The target is a DUF4326 domain-containing protein from bacteria.

Target sequence: MTPQRIQRKRTKGWRMPPNTVSVTRPGKWGNPFTGVAAAANFKTWLAGNPVLNIHAGRPPSAEAIRAELAGKNLACWCKVGEPCHGDVLLEVANS

Starting nanobody, numbered sequentially along the chain: EVQLVESGGGLVQTGDSLRLSCAASGSDLSGYAHAWFRQAPGKQRELVARVFEDDNTNYADFAKVRFTISRDTAKQTVYLQMSSLRPEDTAVYYCAVWDYDDDYWGQGTQVTVSS

Folding the sequences together gives this model.
Amino acid sequence: MTPQRIQRKRTKGWRMPPNTVSVTRPGKWGNPFTGVAAAANFKTWLAGNPVLNIHAGRPPSAEAIRAELAGKNLACWCKVGEPCHGDVLLEVANS
Amino acid sequence: EVQLVESGGGLVQTGDSLRLSCAASGSDLSGYAHAWFRQAPGKQRELVARVFEDDNTNYADFAKVRFTISRDTAKQTVYLQMSSLRPEDTAVYYCAVWDYDDDYWGQGTQVTVSS
């Protein structure tokens, strides 16, 4: 099965699918950037950017992302089709 | 509504240690990420350290060896233990917490390190 970005929902009865990691902000995989450019800043940050490191600290390495997230679905609140840091993590984890 | 009050700042000398505290009220923060930021005059606010909801931590390079973030969920308090302080650590230190959508910030506490 190809790992996918999953939209978390707040509807009663919704449950996290198996083999899925939440990448929301309180957790270590949350996007430290906010606003309309949040996903773009996240991508630039993961690729290395000393200015973005001032706000967010050093990004996780590609090796760490693969070790923890490869082969897993990634859940976030973003709607399917919206730009999302979860898409960035999914790409890095499985490439 | 979450409210954060920092304390423990002050004037210290190079080489001293200092522990900052951030007391939270308004809700149980065990499900939040916590962080300390600092801002020196004329500089951009920068991350010092953070602890995620699962207790994983992340430190700025300048802080990795000398500073430790911790939290006591029973007391709803986050700490920053600072050791081997240097004049360049002089800044206002801010406590921050966040959940999925919302960020909450304290008022800041001044740390001044004299040579």

All structures and effects here come from computer prediction, and real binding may differ.

## Round 1: D103F

The binder's D103, in CDR3, forms a salt bridge with target R25. If it is swapped for phenylalanine, the nanobody is predicted to bind less strongly. The model cannot place this variant reliably, probably because R25 loses its charged partner. The starting design remains the incumbent.

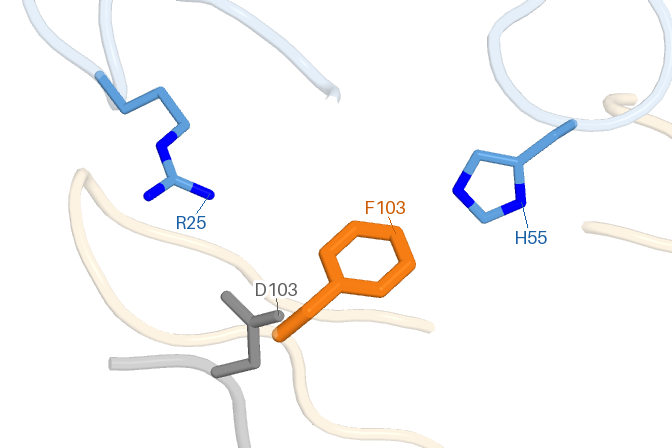
D103F near target R25 and H55, with the old side chain gray, the new one orange and target residues blue. Dashes in these pictures mark polar contacts in a single prediction; only those that persist from model to model count as bonds in the text.

## Round 2: E53D and Y100H

E53 in CDR2 lies against target P26 and G27, with a backbone hydrogen bond to P26, while Y100 in CDR3 rests on target T24 and W77. With both swaps in place, predicted binding is far better than the incumbent's.

D53 stays against P26, H100 touches and hydrogen-bonds to W77, and the binder's W98 gains contact with P26. Smaller side chains may let the loops sit closer, though neither swap can be credited alone. Both carry forward.

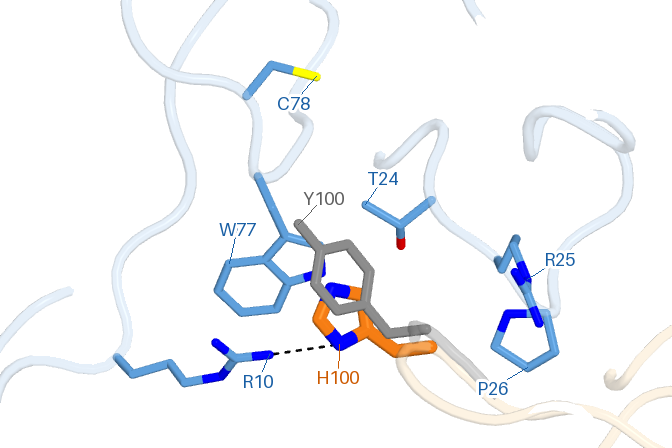
Y100H with target R10, T24, R25, P26, W77 and C78.

## Round 3: D53L

The binder's D53 sits against target P26. When leucine is modeled there, the complex is greatly destabilized. L53 still touches P26, so the contacts don't explain the drop; a short polar residue may better support the CDR2 turn. D53 stays.

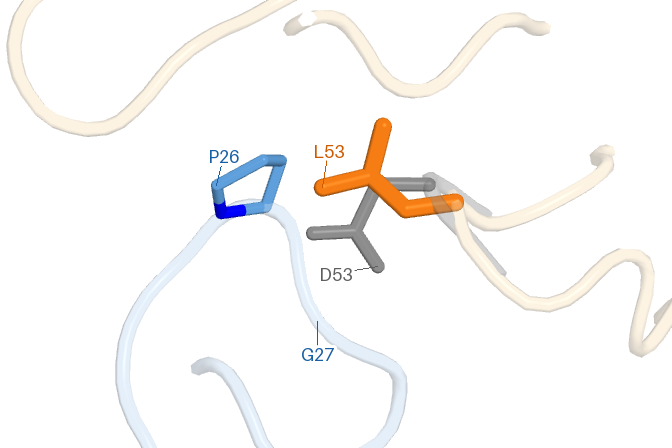
D53L beside target P26 and G27.

## Round 4: D101E

D101 in CDR3 makes a salt bridge with target R10. Lengthen it to glutamate, and the nanobody is expected to bind more strongly. The bridge persists, although the binder's H100 loses its hydrogen bond to target W77. Extra reach may ease the charge pairing, but the contacts show no clear gain. This becomes the incumbent.

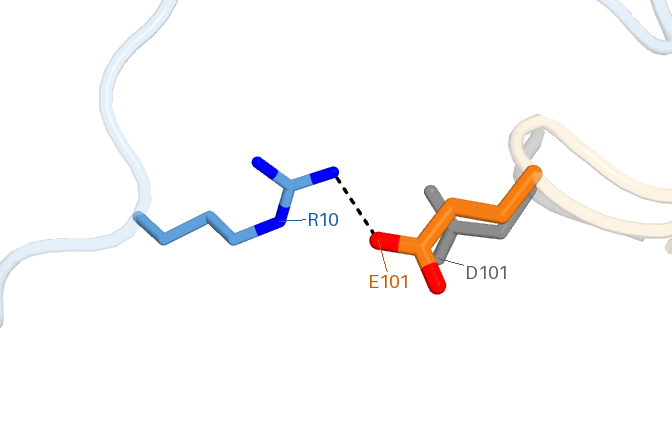
D101E with target R10.

## Round 5: R50Q and D102I

R50 in CDR2 hydrogen-bonds to the backbone of target A56, and D102 in CDR3 grazes target R25. With these swaps, the modeled target is held less well than by the incumbent.

Q50 only brushes A56, and I102 has no lasting contact. The binder's N56 picks up target K28, but its D99 loses a backbone hydrogen bond to R25. The lost bonds plausibly account for the decline, with the blame unresolved between the swaps. Neither is kept.

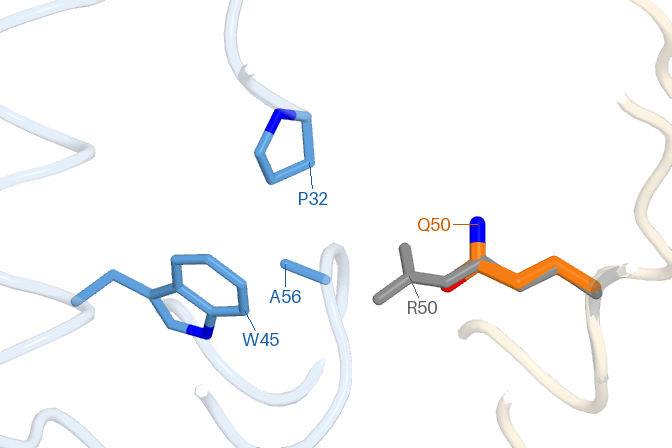
R50Q with target P32, W45 and A56.

## Round 6: W98M

W98 in CDR3 presses against target R25 and P26. Modeling methionine here stabilizes the complex. M98 touches both only lightly, and the binder's E101 loses its bridge to target R10, so contacts don't account for the gain. Perhaps a slimmer, flexible side chain lets CDR3 settle around R25. W98M joins the incumbent.

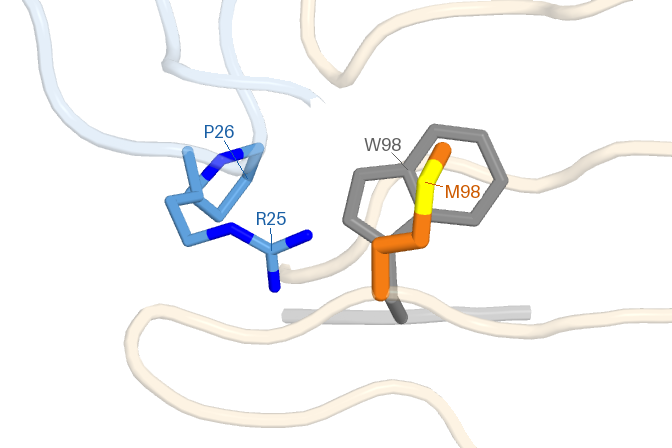
W98M beside target R25 and P26.

## Round 7: F52Y

F52 in CDR2 covers target G27 and K28. With a tyrosine instead, the nanobody is predicted to bind about as strongly. Y52 covers the same residues, and its hydroxyl apparently adds nothing useful. The incumbent keeps F52.

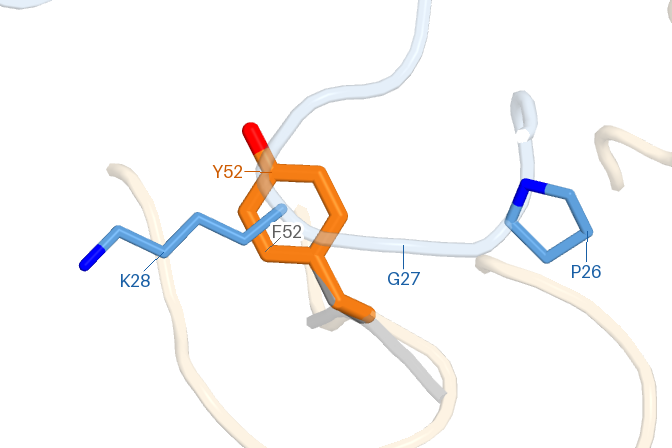
F52Y with target P26, G27 and K28.

## Round 8: F52L

This swap replaces the same ring, over target G27 and K28, with leucine. Predicted binding is far worse than the incumbent's, and no dependable binding arrangement emerges. Leucine may fit poorly against the backbone exposed at glycine, where a flat ring can lie flush. The swap is dropped.

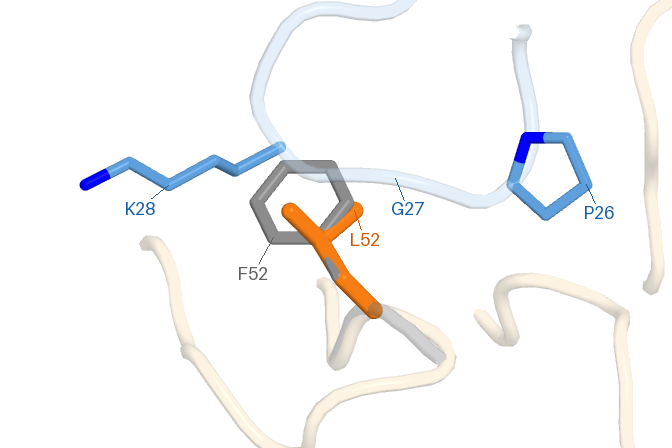
F52L overlaid on the earlier pose, with target P26, G27 and K28.

## Round 9: H100D

The binder's H100 now hydrogen-bonds to target R10 and leans on W77. When aspartate is modeled, the complex is essentially unaffected.

D100 forms a salt bridge with R10, a backbone hydrogen bond to R25 and a hydrogen bond to W77, which it still touches. The cost of stripping water from a carboxylate may offset these gains. H100 stays.

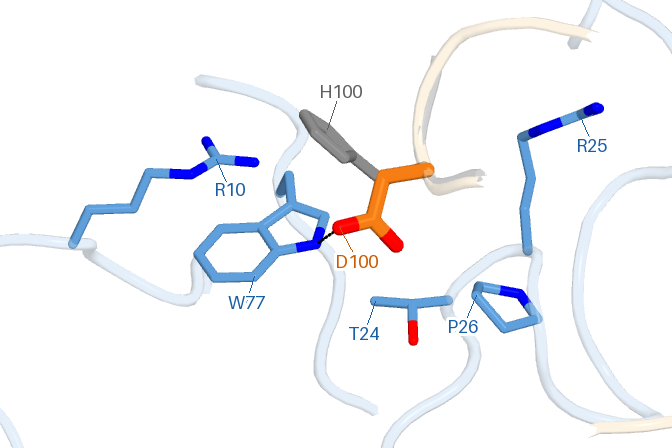
H100D among target R10, T24, R25, P26 and W77.

## Round 10: G31Y and F52L

G31 in CDR1 skims target P26, and the binder's F52 lies over G27 and K28. Given both swaps, the nanobody is expected to bind far less strongly, and its placement becomes uncertain. F52L does this alone, so we learn only that G31Y doesn't rescue it. Both are discarded.

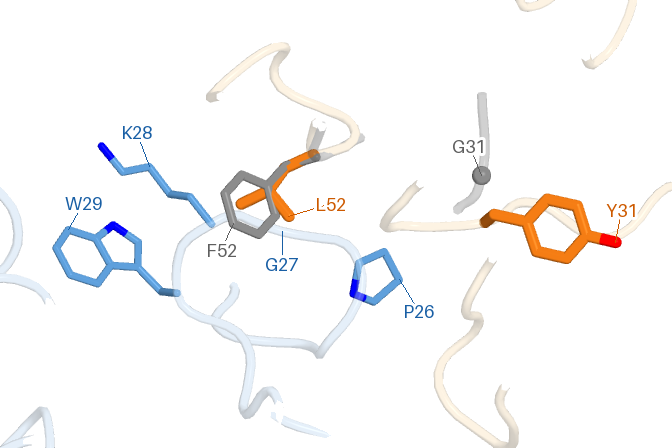
F52L and G31Y overlaid on the earlier pose, with target P26, G27, K28 and W29.

## Round 11: R50D and E101R

In the incumbent, R50 lightly contacts target P32, H55 and A56, and E101 brushes target R25 and T34. With both charges reversed, predicted engagement is far worse, with no trustworthy pose. R101 might be repelled by the target's arginines, and D50 might be too short to replace R50, but their effects can't be separated. The incumbent stands.

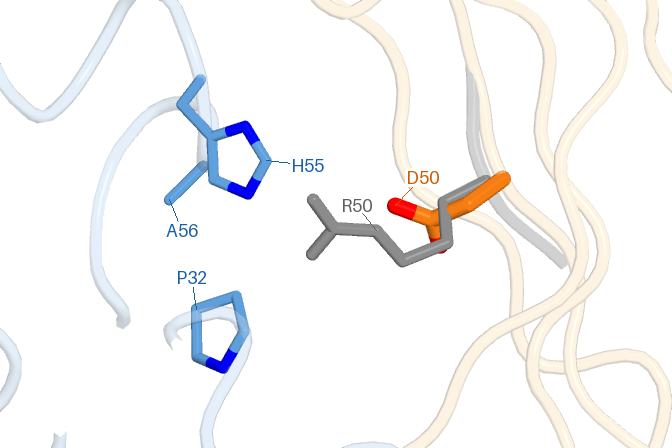
R50D overlaid on the earlier pose, with target P32, H55 and A56.

## Round 12: R50F

Here the binder's R50 changes alone, from its light contact with target P32, H55 and A56. Modeling phenylalanine destabilizes the complex badly, leaving no well-defined docking. This spot may need a long, flexible, polar side chain more than its faint contacts suggest. R50 is retained.

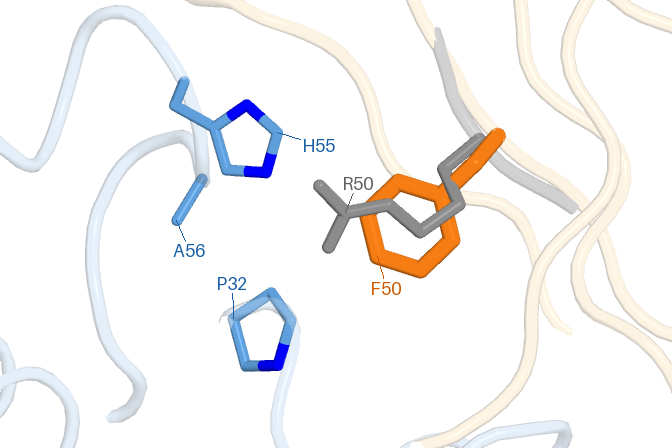
R50F overlaid on the earlier pose, with target P32, H55 and A56.

## Round 13: F52Y and H100D

The binder's F52 rests on target G27 and K28, and its H100 contacts R10 and W77. If both are swapped, predicted binding is about as strong as before. Y52 keeps the ring's contacts, while D100 touches and hydrogen-bonds to W77 without bridging to R10. Two individually neutral swaps seem to stay neutral together, and neither is adopted.

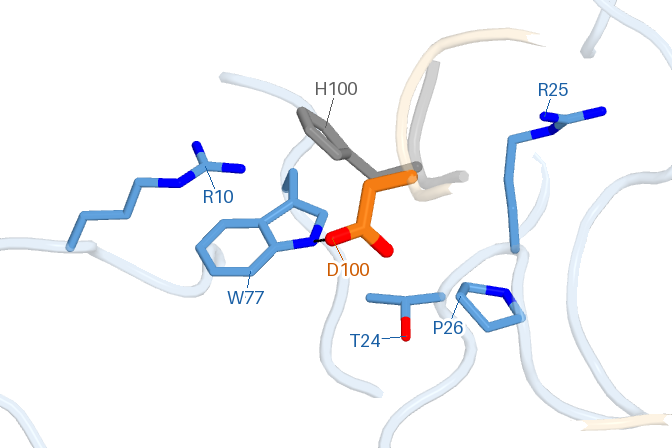
H100D with target R10, T24, R25, P26 and W77.

## Round 14: D55G and H100D

D55 in CDR2 has no persistent target contact, while H100 reaches target R10 and W77. With this pair in place, the modeled target is engaged about as well as by the incumbent. G55 also stays clear, and D100 bridges to R10 and hydrogen-bonds to W77. The side chain at binder position 55 looks dispensable. The incumbent is unchanged.

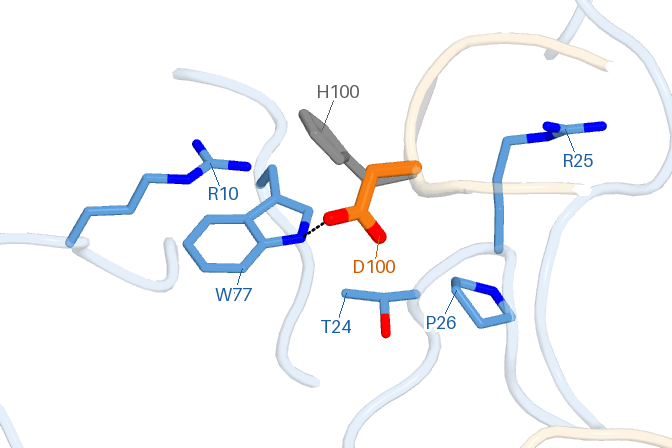
H100D shown against target R10, T24, R25, P26 and W77.

## Round 15: D102F

The binder's D102 now makes a backbone hydrogen bond to target R25. When phenylalanine is modeled, stability hardly changes. F102 keeps that bond, which likely explains why so different a side chain is tolerated. D102 stays.

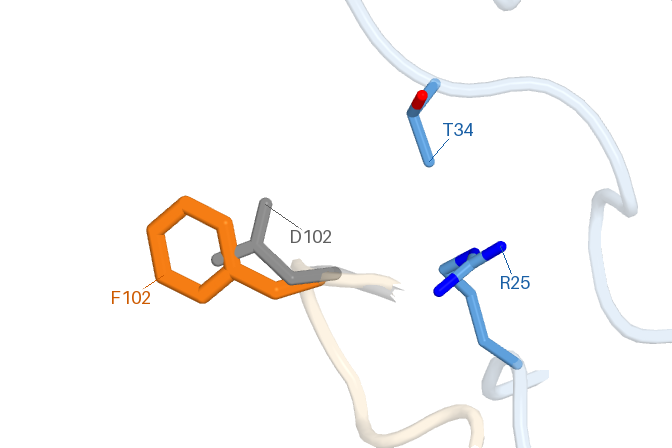
D102F near target R25 and T34.

## Round 16: D102G and D103N

Both binder aspartates hold target R25, D102 through a backbone hydrogen bond and D103 through a salt bridge. Make these swaps, and the nanobody is predicted to bind far less strongly.

G102 merely grazes target R25 and T34, and N103 offers R25 a neutral hydrogen bond. Losing the charge at 103 is a likely cause, consistent with round 1, though glycine may also loosen the loop. Neither is kept.

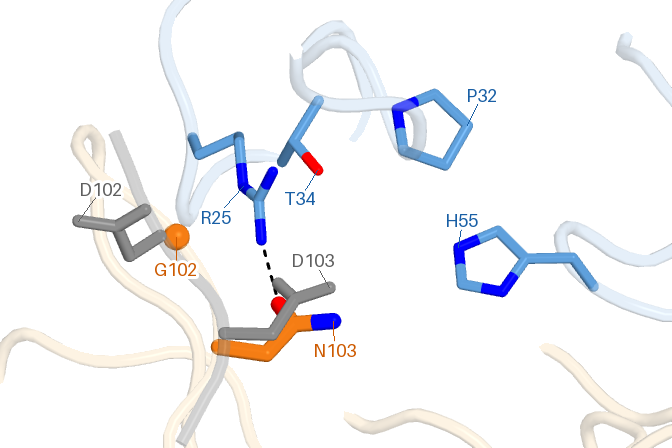
D103N and D102G with target R25, P32, T34 and H55.

## Round 17: F52T

Threonine replaces the binder's F52 over target G27 and K28. Predicted engagement is about equal to the incumbent's. T52 still touches both, and the binder's D54 now contacts them too, hydrogen-bonding to the K28 backbone. A small residue seems to make room for a neighbor to compensate. The incumbent keeps F52.

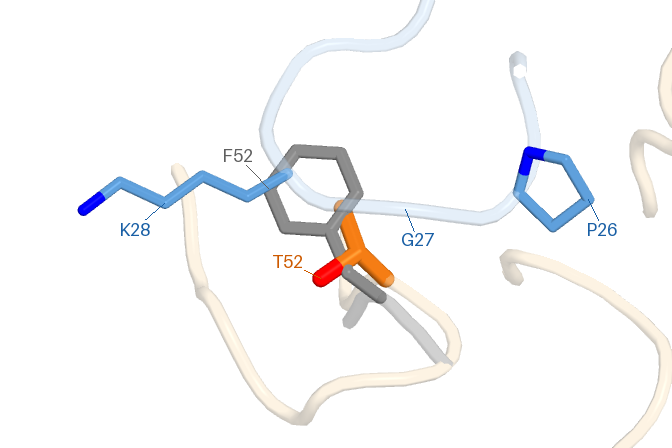
F52T beside target P26, G27 and K28.

## Round 18: G31D and H100D

The binder's G31 just reaches target P26, and its H100 meets R10 and W77. Modeling aspartate at both leaves the complex about as stable. D31 remains peripheral to P26, while D100 again pairs with R10 and hydrogen-bonds to W77. Extra negative charge here appears to buy nothing, so neither swap carries forward.

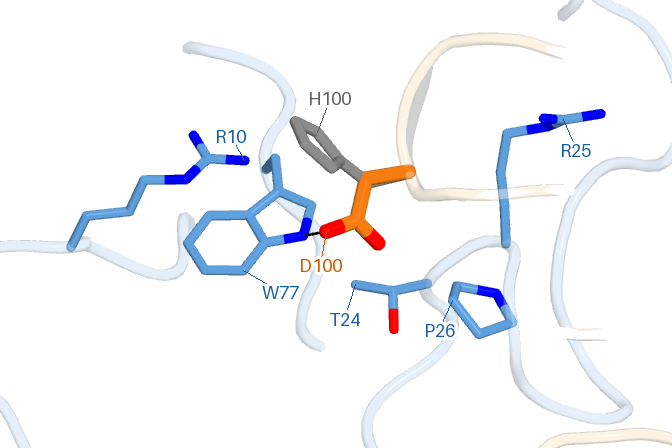
H100D alongside target R10, T24, R25, P26 and W77.

## Round 19: F52I

Isoleucine takes the place of the binder's F52 against target G27 and K28. This variant is expected to bind far less strongly, and the model finds no convincing placement. Like leucine, isoleucine may be too lumpy to lie flat, yet too bulky to admit the binder's D54 as threonine does. F52 stays.

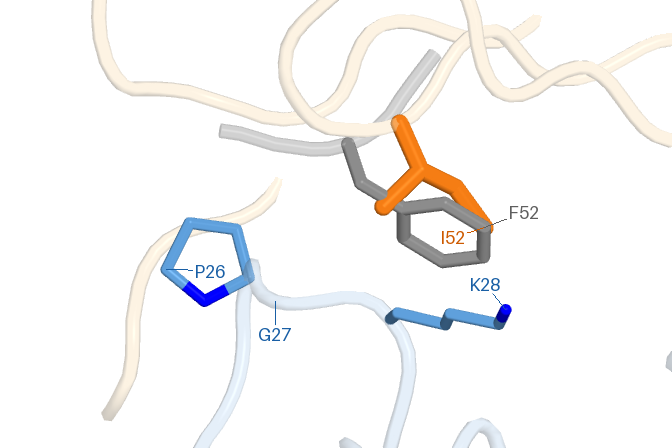
F52I overlaid on the earlier pose, with target P26, G27 and K28.

## What this target wants

The best design carries E53D, W98M, Y100H and D101E. It is predicted to bind far better than the start, with a confidently modeled interface.

Final sequence: EVQLVESGGGLVQTGDSLRLSCAASGSDLSGYAHAWFRQAPGKQRELVARVFDDDNTNYADFAKVRFTISRDTAKQTVYLQMSSLRPEDTAVYYCAVMDHEDDYWGQGTQVTVSS

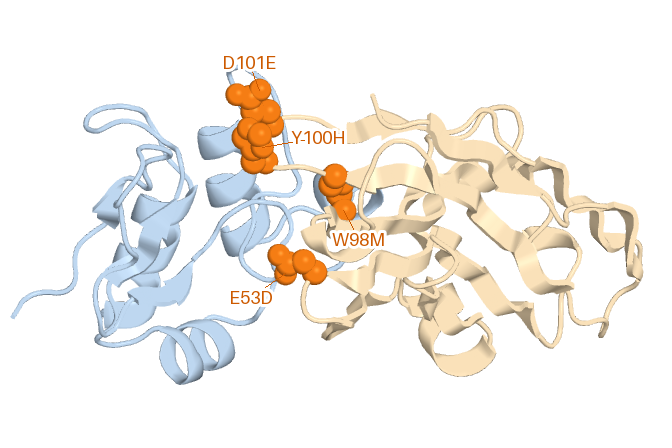
The final complex, target pale blue and binder pale orange, with side chains that differ from the start as orange spheres.

The predictions favor a CDR3 that grips target R25 through an acidic D103 and the backbones of D99 and D102. They prefer methionine to tryptophan at binder position 98, and accept histidine or aspartate at 100, beside target R10 and W77. Glutamate is favored over aspartate at 101, although its salt bridge does not persist.

Along the target's P26 to K28 loop, the model favors a short, polar D53 and either an aromatic ring or a small threonine at 52, with the binder's A33 against P26. The framework supplies contacts that no swap tests: F37 against target H55, Q44 and the L47 backbone at target I54, and D61 paired with target R58.

The predictions argue against leucine or isoleucine at 52, leucine at 53, removing the charge at 103, and replacing R50. Added contacts alone are a poor guide, since H100D gains them with no predicted benefit while W98M sheds them and improves.